# Editing a minibinder against a phage tail assembly chaperone-like protein

Target sequence: MTVVNIEIRDAAGTVLNRIAVEESDAPQFVPEGGSFAVLGAASAAMDGLRAERDRRLAASDRYVLPDYPQSDEARVAWLAYRQALRDLPEATADPAQLVWPAGPG

Starting binder, 72 residues: SEEAAIEALIAEAEARVGFDEPGGPPNVFVELLVPKKGEPEPRPFPLEIDRTKVSREKFRENLALNLRVAIN

Computed backbone of the complex, before any changes:
């Protein structure tokens, strides 16, 4: 039993999503004419990366509230920081070599 | 029913992706709790999507397929 991350594409080659599924079940998730690619084993290191990313997003939630008192520049910086956090799982080939984005504050 | 469960899960995922949020992130991670036939507890079903490359309609269509497989 091996859970893997797969990337699903439609017949035109458009990436539809990335899901974590049992490797033997992966072909069942592919739309007609589409394909999938195994990105790697779903691992504790990647689960840990996502958990820590979510923790950092949660720690920064107050800075993106509509009524939080801060400059427009500070708000933009916090939104960019949170975007960098959301991009980490896609950008990370090796969680052990991960560099976390620095928060603006 | 299975159809109702799928529609509820799609609606949850769509809301969390935030297709209507113009300043939102391109890549969004969502983890759903998806029931599995013959099992008492739902299973985590993690997914990630680039909402700048996939329309809401295409997302819903593909997720419906994924959920039918995951449930059965």
């Amino acid at each position: 039993m091996t859970v893997v991350n797969i990337e699903i594409r439609d017949a035109a080659g458009t990436v539809l999503n990335r899901i974590a599924v049992e490797e033997s079940d992966a072909p069942q998730f592919v739309p007609e004419g589409g394909s999938f690619a195994v990105l790697g084993a779903a691992s504790a290191a990647m689960d840990g990366l996502r958990a820590e990313r979510d923790r950092r997003l949660a720690a920064s939630d107050r800075y993106v509230l509509p009524d939080y008192p801060q400059s427009d520049e500070a708000r933009v910086a916090w939104l960019a920081y949170r975007q960098a956090l959301r991009d980490l799982p896609e950008a990370t080939a090796d969680p052990a070599q991960l560099v976390w984005p620095a928060g603006p504050g | 029913s299975e159809e109702a469960a799928i529609e509820a899960l799609i609606a949850e995922a769509e809301a969390r992706v935030g297709f209507d949020e113009p300043g939102g992130p391109p890549n969004v991670f969502v983890e759903l709790l998806v029931p599995k036939k013959g099992e008492p507890e739902p299973r985590p079903f993690p997914l990630e999507i680039d909402r700048t490359k996939v329309s809401r309609e295409k997302f819903r269509e593909n997720l419906a397929l994924n959920l039918r497989v995951a449930i059965n």

The target is a phage tail assembly chaperone-like domain-containing protein from Ketogulonicigenium vulgare, possibly just one domain of it. The site includes a strand from L16 to A20, a nearby patch around Q28, F29 and P31, and a helical face carrying R50. The binder pairs its second strand with the target's strand through backbone hydrogen bonds and lays its second helix alongside.

All structures and changes in binding here are computed, and none is confirmed by measurement. Edits always refer to binder residues. Each variant is made from, and compared with, the best design so far, called the working design.

## Around the target's strand and R86

Problem: Binder N66, in the second helix, hydrogen-bonds to target N17 and to the backbone of target F29, and rests against F29. Does the N66->Q variant outperform the starting design?

Solution: Yes, it is predicted to, and it becomes the working design. Q66 gives up the backbone bond but keeps the one to target N17, and lies against both I19 and F29. The extra methylene probably fills this hydrophobic spot while preserving a polar tip.

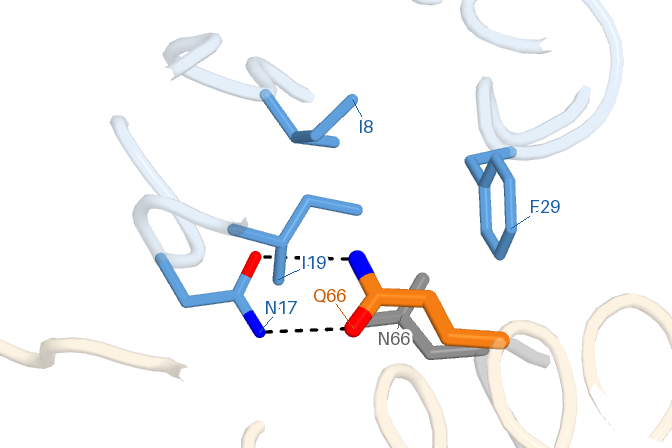
N66->Q beside target I8, N17, I19 and F29, with the old side chain gray, the new one orange and target residues blue. Throughout, dashed lines are the polar contacts of just the one model drawn; the text follows the consensus of the predictions, so the two can differ.

Problem: Binder P25, in a loop, leans on target R86. After P25->A, does the binder hold the target more or less avidly?

Solution: Apparently neither; predicted binding looks unchanged, and P25 stays. Alanine makes no lasting contact, which suggests that the proline's contact contributes little.

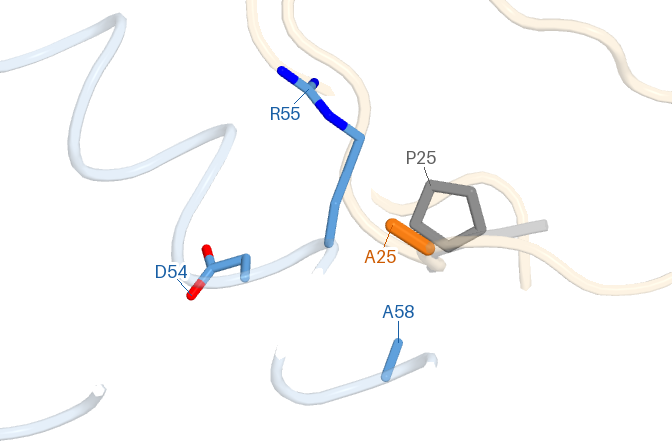
P25->A near target D54, R55 and A58, with the old binder laid onto the new pose.

Problem: Binder F45, on the second strand, sits against target I19 and F29. Is the F45->R version a better binder?

Solution: No, it is predicted to be poorer and is dropped. The binder takes a different pose, in which R45 only grazes target A84. A charged side chain probably cannot replace a ring on this hydrophobic patch.

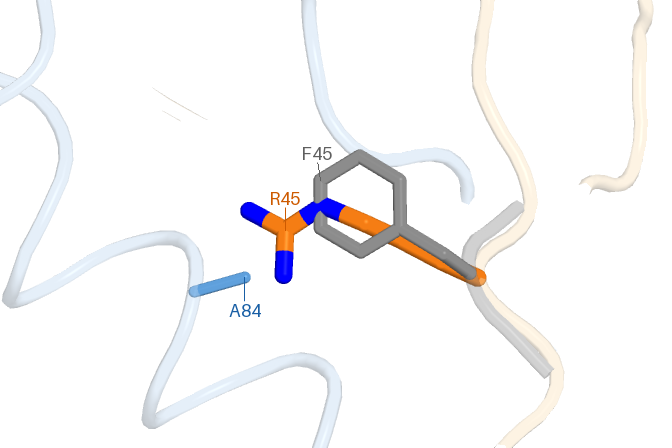
F45->R with target A84, the old binder laid onto the new pose.

## The binder's first strand

Problem: On the first strand, binder N27 brushes target R18, and binder F29 lies against target R50. Does N27->H + F29->Y outperform the working design?

Solution: No, they are predicted to perform alike, so neither edit is kept. H27 has no steady contact. Y29 meets target D47, R50 and A51 and forms a hydrogen bond with D54 involving the backbone. Either these contacts add little here or the histidine offsets them.

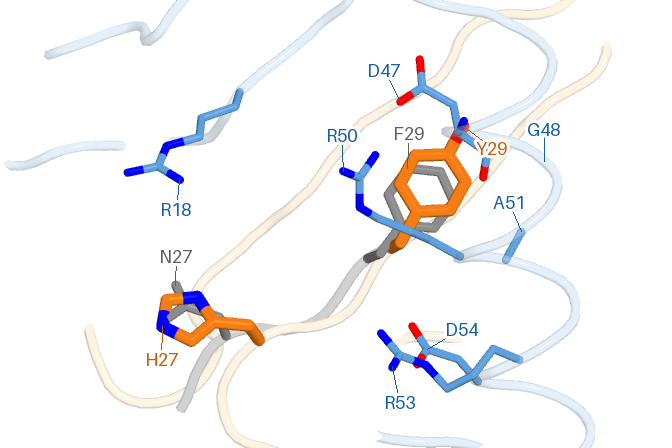
N27->H + F29->Y among target R18, D47, R50, A51 and D54.

Problem: Binder F29 touches target R50, binder E31 has no steady partner, and binder Q66 meets target N17, I19 and F29. After F29->L + E31->Y + Q66->L, is binding more or less avid?

Solution: Less avid, the prediction suggests, and the variant is set aside. The pose shifts: L29 moves to target G48, Y31 meets target G48, L49, E52 and W100, and binder L47 settles on target I19. L66 keeps the hydrophobic contacts but cannot hydrogen-bond to target N17. That loss may matter, though no edit is isolated.

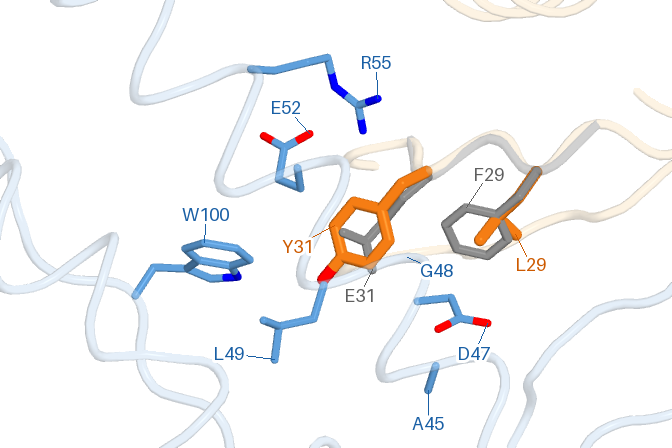
F29->L and E31->Y near target G48, L49, E52 and W100, with the old binder laid onto the new pose.

## The second strand and its neighbors

Problem: Binder P46 rests on target A20 and pairs with its backbone, binder L47 skims target N17, R18 and I19, and binder A64 has no steady contact. Is P46->Y + L47->F + A64->R a better binder?

Solution: Yes, it is predicted to be better, and all three edits enter the working design. Y46 keeps the backbone pairing and reaches target D47 and G48. F47 still only skims the strand, and R64 finds no partner. Binder E31 gains a salt bridge with target R55, while binder R16 nears that same positive charge and binder F45 leaves target F29. The aromatic rings may improve the fit, but no single edit can take the credit.

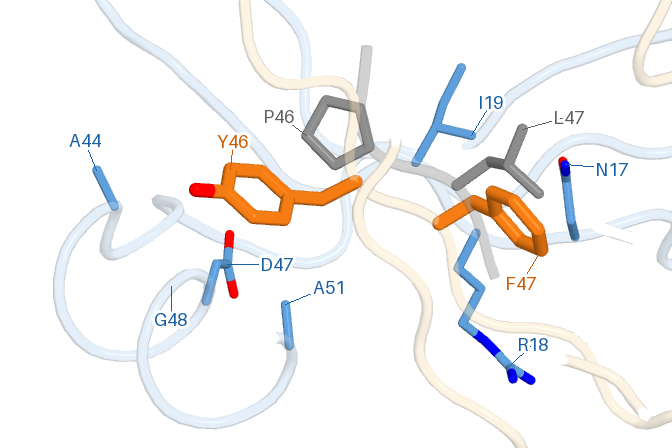
P46->Y and L47->F beside target N17, R18, I19, D47 and G48.

Problem: Binder R16, in the first helix, sits near the like-charged target R55, and binder Y46 covers target D47 and G48. Does R16->K + Y46->R outperform the working design?

Solution: No, the two are computed to perform alike, and the working design stands. K16 stays clear of the target, and R46 keeps the backbone bond to target A20 and the contact with D47. Binder F47 gains target I19, while binder E31 loses its salt bridge. Position 46 seems not to need a ring.

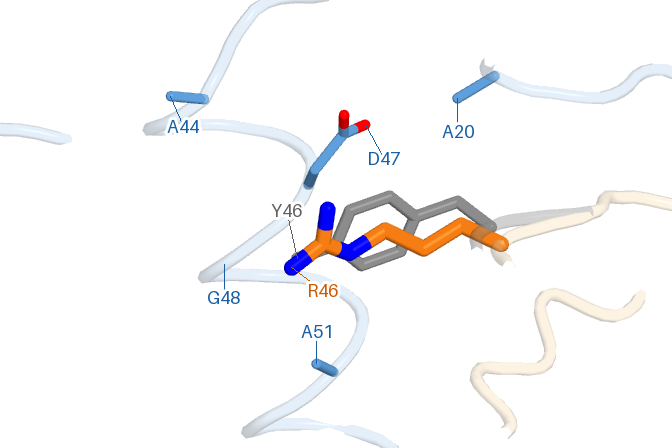
Y46->R near target A20, D47 and G48.

Problem: In the second helix, binder K58 touches target L16 and forms a salt bridge with D10, while binder Q66 hydrogen-bonds to target N17. After K58->E + Q66->M, is binding more or less avid?

Solution: Far less avid in the prediction, so both edits are discarded. E58 loses its contacts. M66 lies against target N17, I19 and F29 without the hydrogen bond. Binder F45 and F47 gain hydrophobic contacts, evidently too little to compensate. The missing bond, an acid placed near target D10, or both could be responsible.

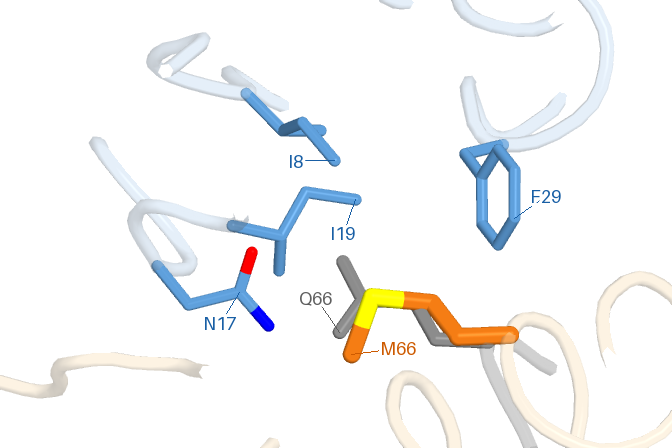
Q66->M among target I8, N17, I19 and F29.

Problem: Binder E21, in a loop, lies near the like-charged target D61, binder F29 rests on target R50, and binder F47 skims the target's strand. Is E21->N + F29->Q + F47->W a better binder?

Solution: No, it is predicted to be poorer and is not kept. N21 and Q29 make no steady contact. W47 reaches target I19 and binder F45 regains target F29, but binder Y46 leaves target D47 and binder K58 fits less closely against target D10. Losing the ring at 29 or crowding position 47 may explain the decline.

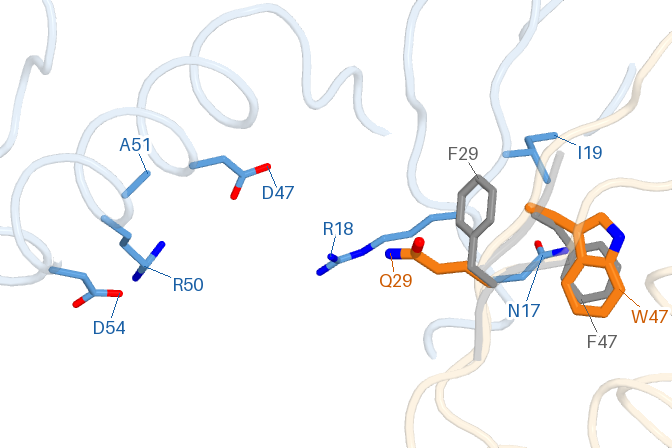
F29->Q and F47->W near target N17, R18, I19 and R50.

## The second helix and the paired strands

Problem: Binder E21 is near target D61, binder E31 forms a salt bridge with target R55, and binder L65 rests on target P31. Does E21->P + E31->L + L65->F outperform the working design?

Solution: No, predicted binding is about equal, and nothing is carried forward. P21 and L31 have no steady partners, while F65 spreads over target F29, V30 and P31. The pose shifts, separating binder F29 from target R50 and binder Y46 from target D47. Gains on one side may cancel losses on the other.

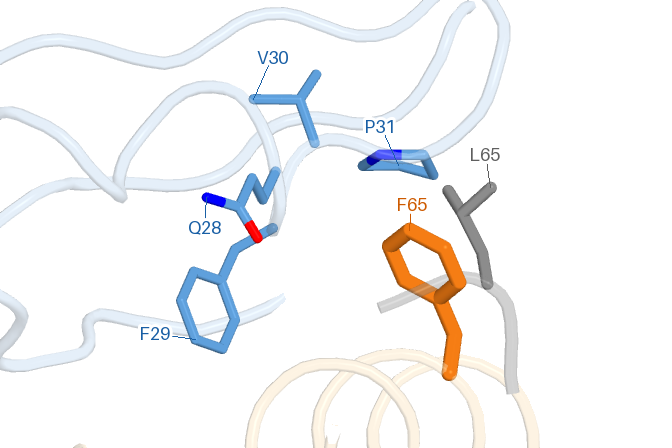
L65->F against target Q28, F29, V30 and P31.

Problem: Binder Q66 hydrogen-bonds to target N17 and nestles against I19 and F29. After Q66->R alone, is binding more or less avid?

Solution: Far less avid, by prediction, and Q66 stays. The variant cannot be placed reliably on the target, so its contacts are unknown. Arginine is probably too long and too charged for this largely hydrophobic spot.

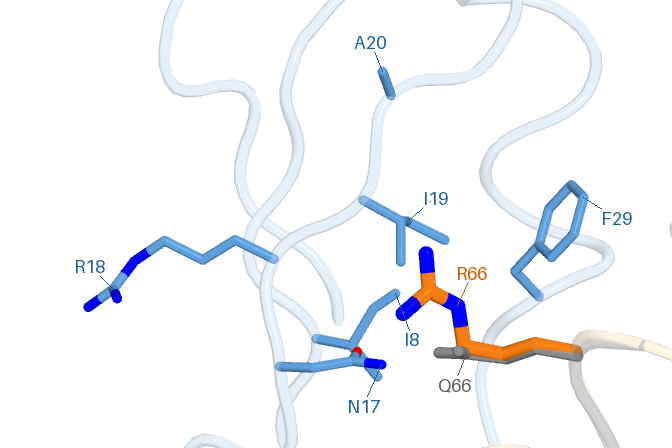
Q66->R near target N17, I19 and F29, with the variant laid onto the earlier design's pose.

Problem: Binder Y46 pairs with the backbone of target A20 and covers D47 and G48. Is the Y46->F version a better binder?

Solution: No, they are predicted to be on par, and Y46 remains. F46 keeps those contacts and adds target A44. Binder F29 reaches target D54, while binder K58 loosens against target D10. The hydroxyl at 46 appears dispensable.

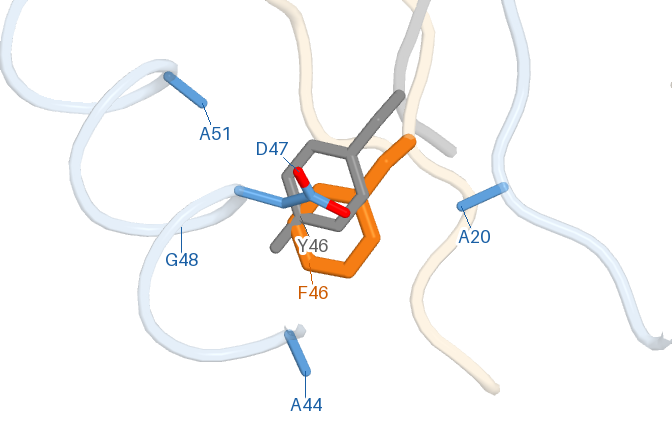
Y46->F beside target A20, A44, D47 and G48.

Problem: Binder Y46 meets target A20, D47 and G48, binder R56 has no steady contact, and binder K58 meets target D10 and L16. Does Y46->S + R56->K + K58->A outperform the working design?

Solution: No, they perform alike in the prediction, so the working design is unchanged. S46 keeps only the backbone bond, and K56 and A58 have no steady partners. Binder R16 and E31 both leave target R55, and binder F45 regains target F29. Neither the ring at 46 nor the salt bridge at 58 seems essential.

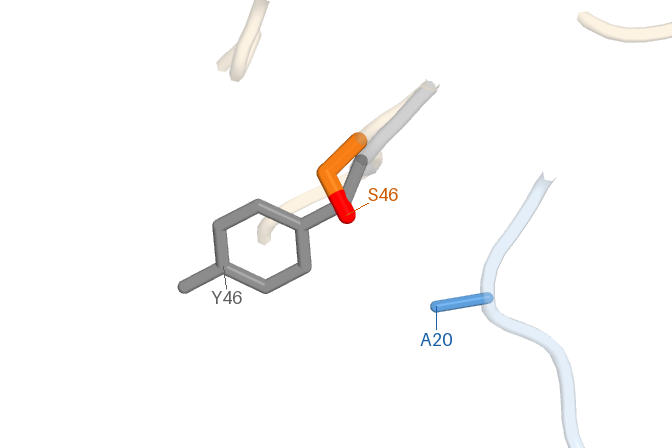
Y46->S with target A20, the old binder laid onto the new pose.

Problem: Binder E48 pairs with the backbone of target R18, and binder Q66 meets target N17, I19 and F29. After E48->R + Q66->M, is binding more or less avid?

Solution: It is expected to be far less avid, and both edits are dropped. No trustworthy placement emerges. Arginine at 48 could repel target R18, and methionine lacks glutamine's amide. Both variants containing M66 fare very poorly, but each includes a charge reversal, so the cause stays open.

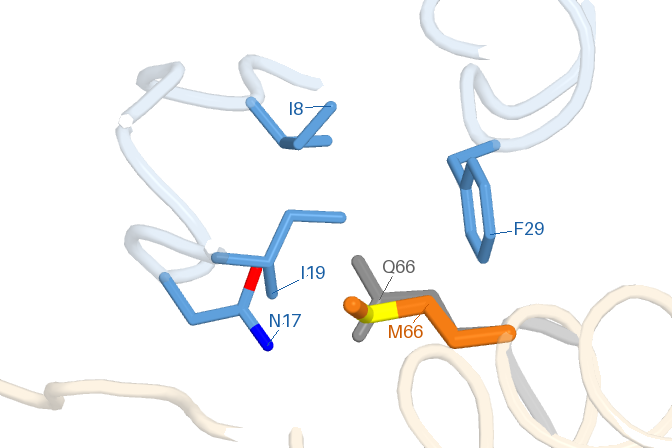
Q66->M near target N17, I19 and F29, with the variant laid onto the earlier design's pose.

## The binder's strands and loops

Problem: Binder F47 makes only glancing contact with target N17, R18 and I19. Is the F47->Y version a better binder?

Solution: No, it is predicted to be poorer, and F47 stays. Y47 makes the same light contacts, and binder R16 moves away from target R55. The contacts do not explain the decline; perhaps the hydroxyl is awkward to accommodate.

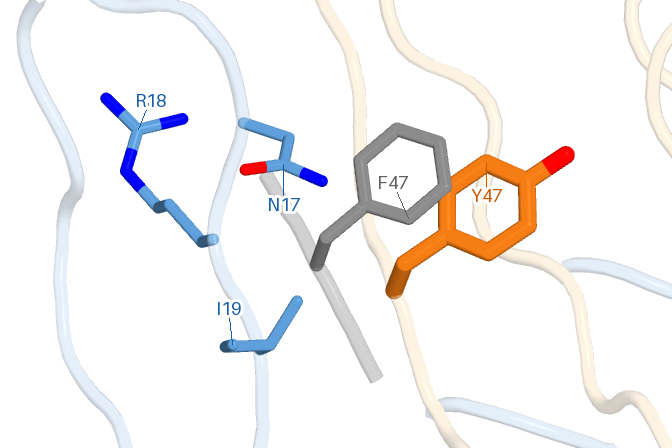
F47->Y beside target N17, R18 and I19.

Problem: Binder F29 lies against target R50. Does F29->Y alone outperform the working design?

Solution: Yes, it is predicted to, and Y29 is carried forward. It covers target R50, A51 and D54, with a hydrogen bond to D54 involving the backbone. Binder Y46 gains target A44, while binder E31 loses its salt bridge. A ring with a polar tip probably suits this charged helical face. The earlier tie with Y29 may reflect the accompanying N27->H or the different working design.

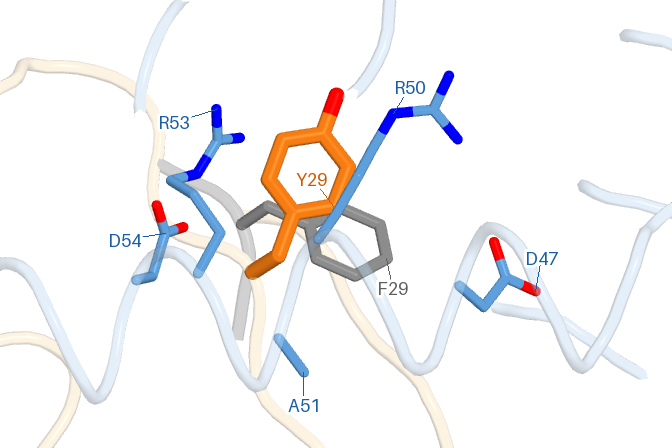
F29->Y against target R50, A51 and D54.

Problem: Binder G24, in a loop, and binder N72, at the chain's end, make no steady target contact. After G24->D + N72->Q, is binding more or less avid?

Solution: More avid, the prediction suggests, and both edits join the working design. D24 just reaches target R86, and Q72 has no partner. Attraction between the opposite charges may help, but so light a contact explains little, and neither edit is tested alone.

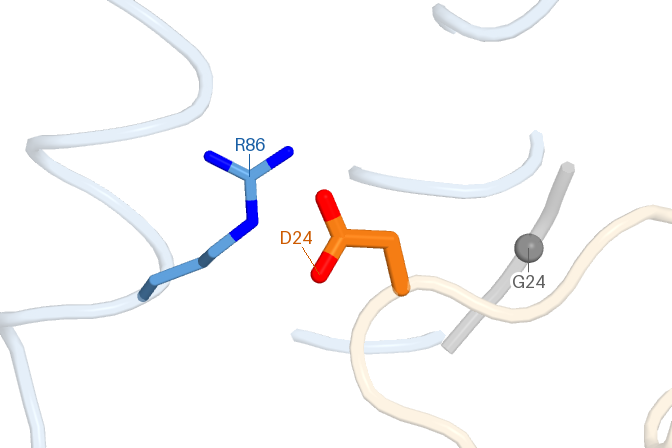
G24->D near target R86.

Problem: Binder Y29 covers target R50, A51 and D54, and binder F47 skims the target's strand. Is Y29->D + F47->E a better binder?

Solution: No, it is predicted to be far poorer and is discarded. D29 keeps target R50 and the hydrogen bond to D54, but loses A51 and brings its negative charge close to D54. E47 hydrogen-bonds to target N17, binder R16 touches target R55, and binder E21 leaves target D61. Repulsion and the loss of both rings probably outweigh the gains.

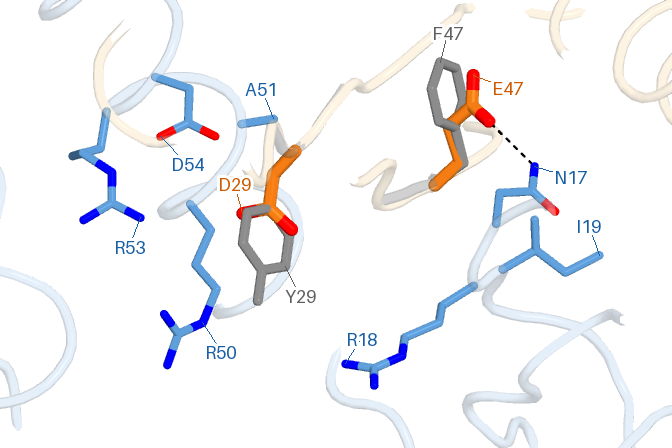
Y29->D + F47->E near target N17, R50, A51 and D54.

## What the target wants from a binder

The best design carries G24->D + F29->Y + P46->Y + L47->F + A64->R + N66->Q + N72->Q. It is predicted to bind far better than the start, with a confidently modelled interface.

Final sequence: SEEAAIEALIAEAEARVGFDEPGDPPNVYVELLVPKKGEPEPRPFYFEIDRTKVSREKFRENLRLQLRVAIQ

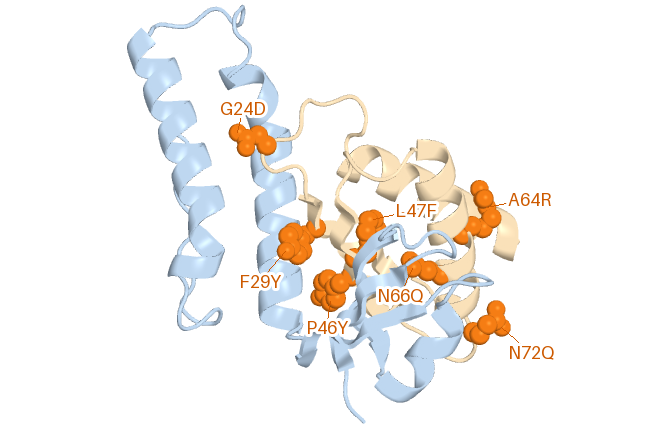
The final complex, with the target pale blue, the binder pale orange and side chains that differ from the start as orange spheres.

The predictions favor a binder whose positions 46 and 48 pair with the backbone of target A20 and R18. Position 46 tolerates tyrosine, phenylalanine, arginine or serine, while E48 also forms a salt bridge with target R18 in the final model. Binder V54, K58, N62, L65 and V69 line the target from L16 to P31, though K58 appears replaceable by alanine.

Side chains seem to matter most around target N17, I19 and F29. There the predictions favor glutamine at 66, combining hydrophobic contact with a hydrogen bond, and phenylalanine at 45 and 47. Against the target's R50 to D54 face, they favor tyrosine at binder position 29.

They disfavor arginine at 45 or 66 and tyrosine at 47. With less certainty, because the edits come in groups, they also disfavor nonpolar residues at 66, loss of the ring at 29, tryptophan or glutamate at 47, and charge reversals at 48 or 58.